Biochemist: The target is a DNA-binding NarL/FixJ family response regulator from Thermodesulfobacteriota: MVVLLCSTDDAVRKKWTAALGNGYRIESAGSYTQSLQALRALPVDLLLVHRSMVDDAQLRELCGFRPGLKVFVLSDRPDDRDGVVCLRAGCVGYANTYASSPRLRTAVELVLSGLAWVGKSLMQHLLENVALPPAAAERQGAANQAIKDLTPREKEIAQLIAEGLANSGIAARLGISERTVKAHLGAIYSKTGVGNRLALALRVNGGG

The starting design is an 80-residue minibinder: MSVEELEKVAKKYLEKWEREMAKVKSQEELVRKVREILDEFGKEIEDVDESDKDAYEVMQQYFKKQMYVVRKARERLRKQ

Modelled complex:
């Protein structure tokens, strides 16, 4: 597993390196440009990006860089509204830059296994927002366009994700292999700009 | 709390979500009830170690199912 640490702050990169220990091949980038260069040169599985290093457009570019790349955002001052922005951009995690070593190691392990990592506060914020009526014009404009571009099979899979089914349950429901479900999810992630199951479920259930 | 205990609490609360979301009669009541149940559940799971991988997986599956139940209730009320 190759992990790329992206921050303009050398102390932050050193802290993350020490926290992750010996279990990964660790690479570093000190700027957005260096991050793109490293992504082209190396088979990066997970990118840890310091939130302050990238704007929203740059984050979306990183999250869409290639299928299977996982992007984990770390913020010096986590904020639930920003966490939603990051998840919608396609990141798989959102946490404090200075998370303890055990907490960061667990988070990295979980996102590499295919889960998303968010704290209880952001999770509650997401759930409360699902209860609210969507702002029709804004949400329909962006979210509906992404959903409209899905094939009928992709829409079925996205709906089953929104219902909370695991890949095995989706495979059984649709009479296909789990490998085929994963392939469809990759296409869905590429078309919608989301990078993980939680973000997809949020997009479908949250009216976005 | 153990992961097994968390699974039992999560299943109990998913049943509660289904019952309570079927009863709500307005968008205002929906938002109020969602906040109430989230607060109750939060107290029940206060001791869960968020860095425990298995517990986190249980919580994430619960979150997805809960979100779906709330969305369906919101959609039902919009049609009224």

Where do they meet?

Structural biologist: The binder's second and third helices lie against a mostly helical surface, including the target's M123 to A131 stretch and a patch around A162 and N205. The loop between them reaches the target's R103 and K120. All structures here are modeled, so every effect on binding is a prediction rather than a measurement.

Biochemist: What does F63Y do in the binder's third helix?

Structural biologist: F63 rests against the target's M123, L126 and L127. The mutant ranks far better and becomes the parent, the design that further swaps build on. Y63 packs against the target's M123 and Q124 and hydrogen-bonds to Q124. Tyrosine probably suits this spot by keeping a ring on the nonpolar surface while offering a hydroxyl to its polar edge.

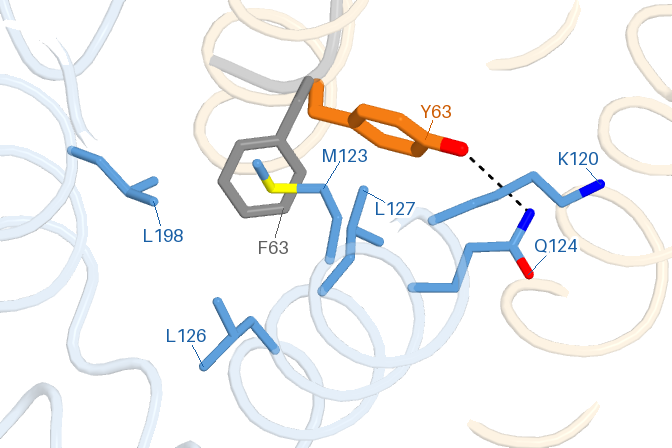
F63Y near the target's M123, Q124 and L127, with the old side chain gray, the new one orange and target residues blue. Only one of the repeated predictions is pictured each time, with dashes for its possible hydrogen bonds; the discussion ignores those that don't recur across predictions.

Biochemist: And E57D, earlier in that helix?

Structural biologist: E57 leans on the target's L110 and L115. Predicted affinity falls, so the parent stays. D57 only grazes L115. With the charge unchanged, the likely cost is shorter reach.

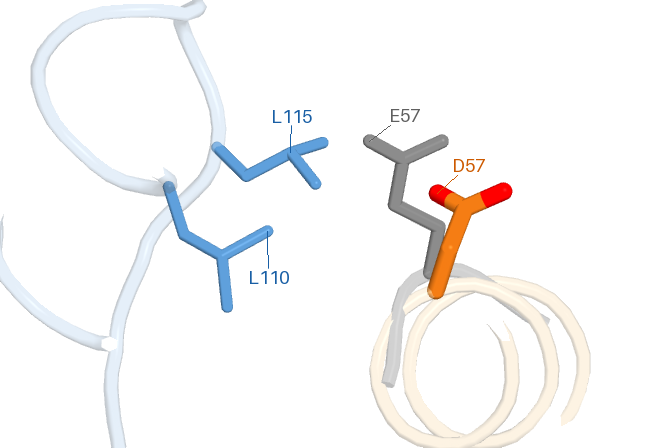
E57D beside the target's L110 and L115.

Biochemist: What about V70Y, farther along?

Structural biologist: V70 sits against the target's V130 and A131. This mutant ranks far worse and is dropped. It has no reliable modeled placement, so I can only suspect that the ring is too bulky for such a close approach.

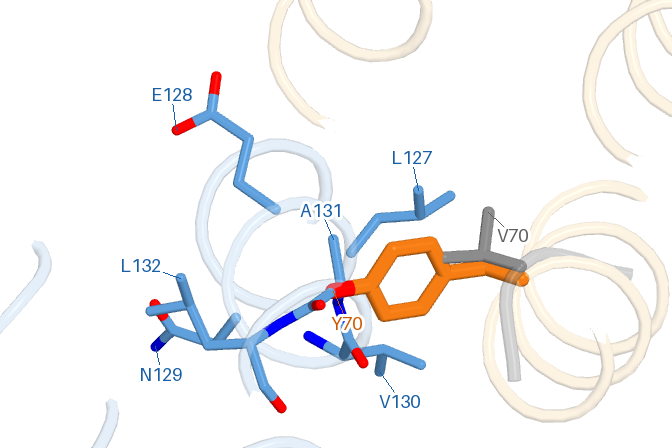
V70Y, laid onto the parent's pose, near the target's V130, A131 and L132.

Biochemist: How does R74K fare, near that helix's end?

Structural biologist: R74 hydrogen-bonds to the target's backbone at V130 and N205. The swap is computed to be strongly unfavorable, and arginine stays. K74 bonds to the backbone of V130 and L132 but misses N205, and the binder's M67 leaves V130. Arginine's branched tip may bridge the two target segments in a way lysine's amine cannot.

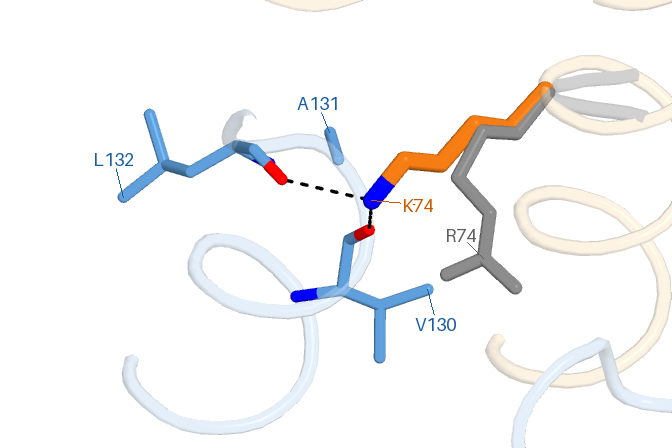
R74K near the target's V130, A131 and L132, with the parent laid onto the new pose.

Biochemist: What happens with E50F in the binder's loop?

Structural biologist: E50 packs against the target's R103 and K120, forming a salt bridge with R103 and a hydrogen bond to the K120 backbone. Predicted affinity falls sharply, and the parent stands. The mutant's placement is uncertain, but phenylalanine can supply neither polar interaction, which plausibly explains the drop.

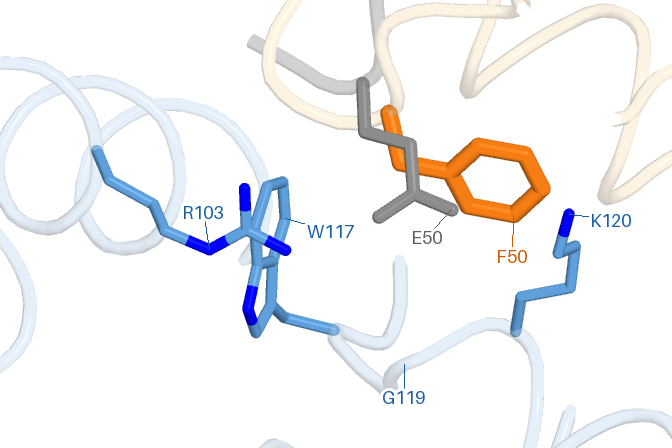
E50F among the target's R103, W117 and K120.

Biochemist: And E50M at the same position?

Structural biologist: It replaces the same glutamate at the target's R103 and K120. It also ranks far worse and is discarded, again without a trustworthy pose. Since a flexible chain fails like a rigid ring, this basic patch probably needs the carboxylate.

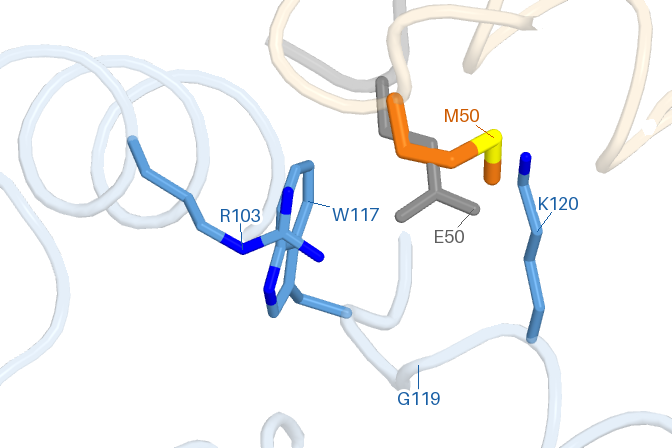
E50M among the target's R103, W117 and K120.

Biochemist: What about E46Y, also in the loop?

Structural biologist: E46 only brushes the target's K120. The swap is computed to be unfavorable and is left out. Y46 hardly reaches K120 either, while the binder's V34, L38 and M67 lose contacts with the target's E128, Q124 and L126, respectively. The local contacts don't explain those shifts.

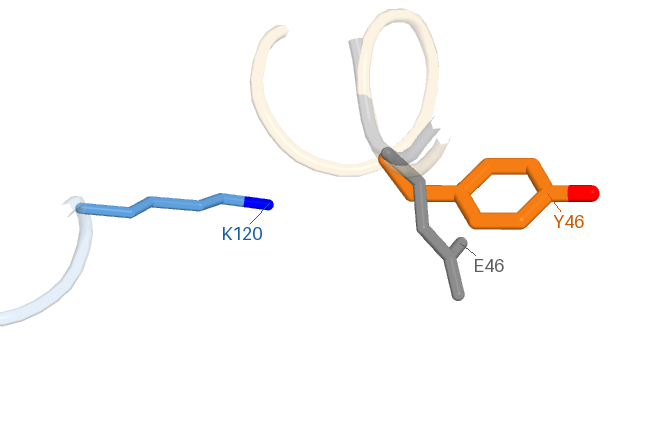
E46Y beside the target's K120.

Biochemist: Back on the third helix, what does K64I do?

Structural biologist: K64 touches the target's A201 and lies near R197, another positive charge. Predicted affinity rises greatly, making this the new parent. I64 nestles against the target's A162, G164, R197, L198 and A201. It likely both relieves repulsion and fills a largely nonpolar patch.

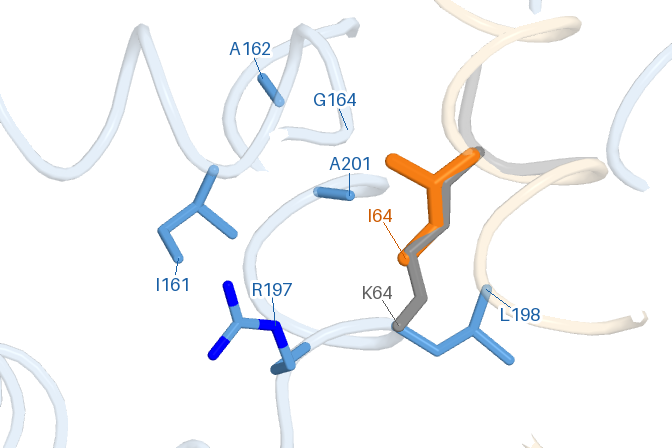
K64I among the target's A162, G164, R197, L198 and A201.

Biochemist: And R71W, on the same helix?

Structural biologist: R71 hydrogen-bonds to the target's Q159 and N205. The mutant ranks worse and is set aside. W71 lies against N205 and bonds to its backbone, but the Q159 link disappears, as does the bond from the binder's R74 to N205. The bulky ring may disturb this polar network.

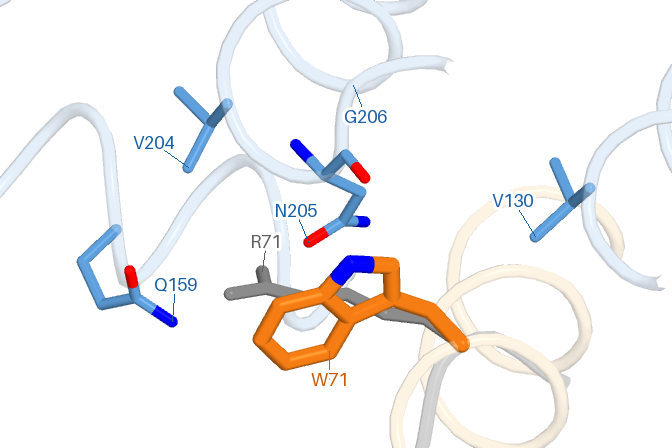
R71W near the target's Q159, V204 and N205.

Biochemist: How about R35Y in the second helix?

Structural biologist: R35 lies along the target's E128 and forms a salt bridge with it. Predicted affinity falls, so R35 remains. Y35 scarcely meets E128, and the binder's W17 loses the target's L127. A long, positive side chain seems the better match for that glutamate.

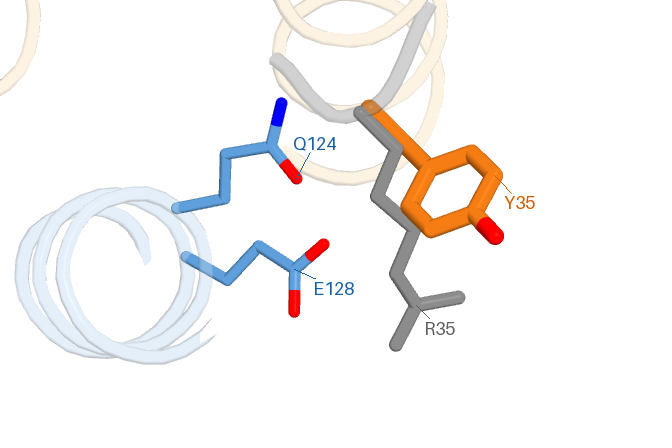
R35Y near the target's Q124 and E128.

Biochemist: What does L38A do, a turn away?

Structural biologist: L38 presses on the target's Q124 and L127. The swap is computed to be favorable and joins the parent. A38 keeps only Q124, but the binder's E46, Q60 and M67 gain contacts with the target's K120, M123 and L126, respectively. A smaller residue may let the surrounding interface settle more closely.

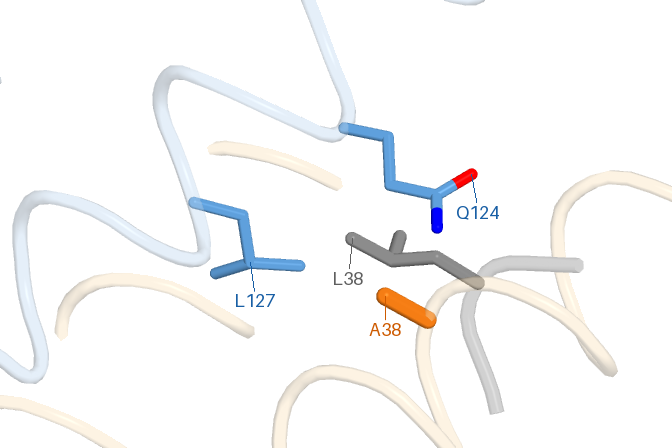
L38A beside the target's Q124 and L127.

Biochemist: And E46D in the loop?

Structural biologist: E46 now makes a backbone hydrogen bond with the target's K120. The mutant ranks about the same, so the parent is kept. D46 forms a salt bridge with K120, perhaps just trading one polar contact for another of similar worth.

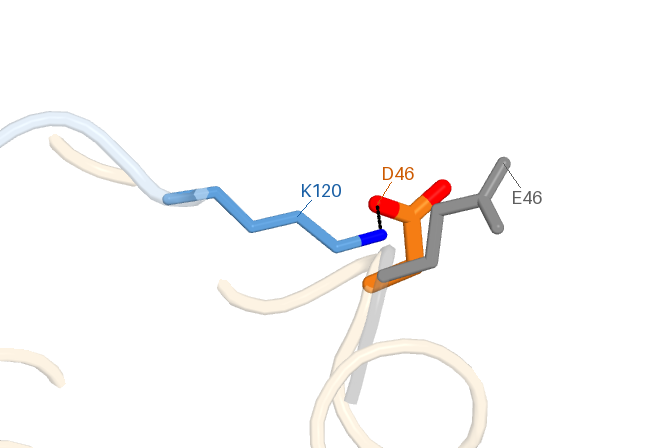
E46D beside the target's K120.

Biochemist: What about E57I in the third helix?

Structural biologist: In this parent, E57 rests on the target's L115. Predicted affinity rises, and the swap is carried forward. I57 reaches both L110 and L115. Together with E57D, this suggests that those leucines favor nonpolar bulk over a short, charged side chain.

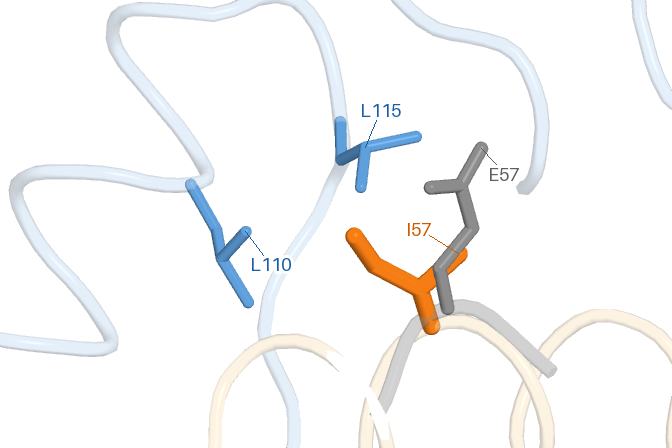
E57I beside the target's L110 and L115.

Biochemist: How does D39K fare in the second helix?

Structural biologist: D39 has only glancing contact with the target's Q124. Predicted affinity is essentially unchanged, and D39 stays. K39 is just as peripheral, which probably explains why reversing the charge matters so little.

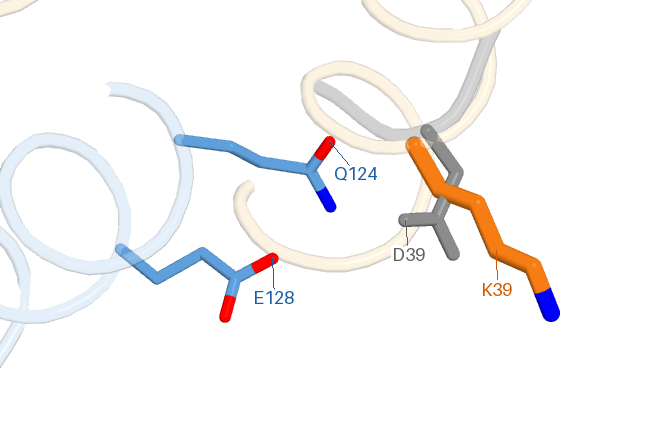
D39K near the target's Q124 and E128.

Biochemist: And Y63V in the third helix?

Structural biologist: Y63 now packs against the target's M123 and L127, without its earlier Q124 hydrogen bond. The mutant ranks far worse, so tyrosine stays. V63 touches only M123, suggesting that the ring's reach matters. Phenylalanine has a ring too, however, and the contacts don't fully explain tyrosine's advantage.

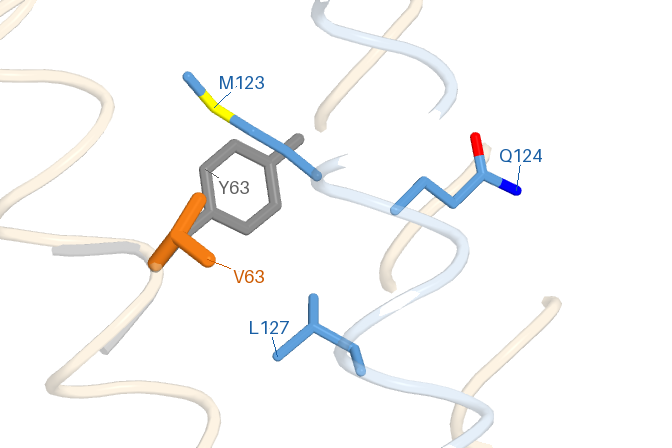
Y63V near the target's M123, Q124 and L127.

Biochemist: Which design ranks best overall?

Structural biologist: The one carrying L38A/E57I/F63Y/K64I, which ranks far better than the start and has a confidently predicted interface: MSVEELEKVAKKYLEKWEREMAKVKSQEELVRKVREIADEFGKEIEDVDESDKDAYIVMQQYYIKQMYVVRKARERLRKQ

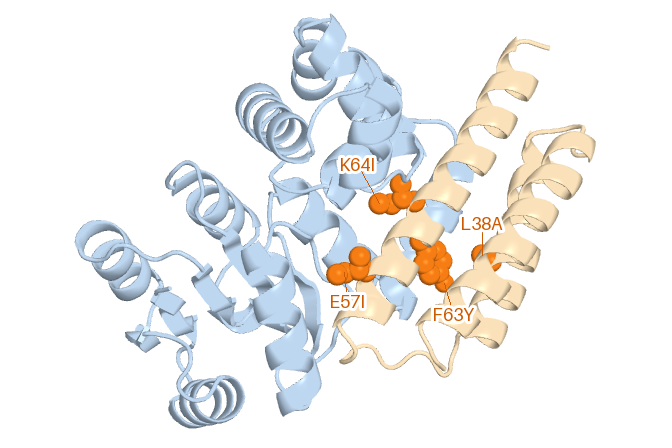
The whole final complex, with the target pale blue, the binder pale orange and the side chains of L38A/E57I/F63Y/K64I as orange spheres.

Biochemist: So what does this target want from a binder?

Structural biologist: The predictions favor a third helix with a largely nonpolar face: tyrosine at 63 against the target's M123 and L127, isoleucine at 64 against A162, L198 and A201, and isoleucine at 57 against L110 and L115. They also favor small side chains at binder positions 38 and 70, alanine and valine respectively.

Around that core, they favor specific polar partners. The binder's E50 meets the target's R103 and K120, and its R74 spans the target backbone at V130 and N205. Arginine is also preferred at binder positions 35 and 71, facing the target's E128 and N205.

In the binder, they argue against a nonpolar residue at 50, lysine at 64 or 74, aspartate at 57, valine at 63, and large aromatics at 35, 46, 70 or 71. Keeping a charge is not always enough, since a side chain's length and shape also appear to decide which target groups it can reach.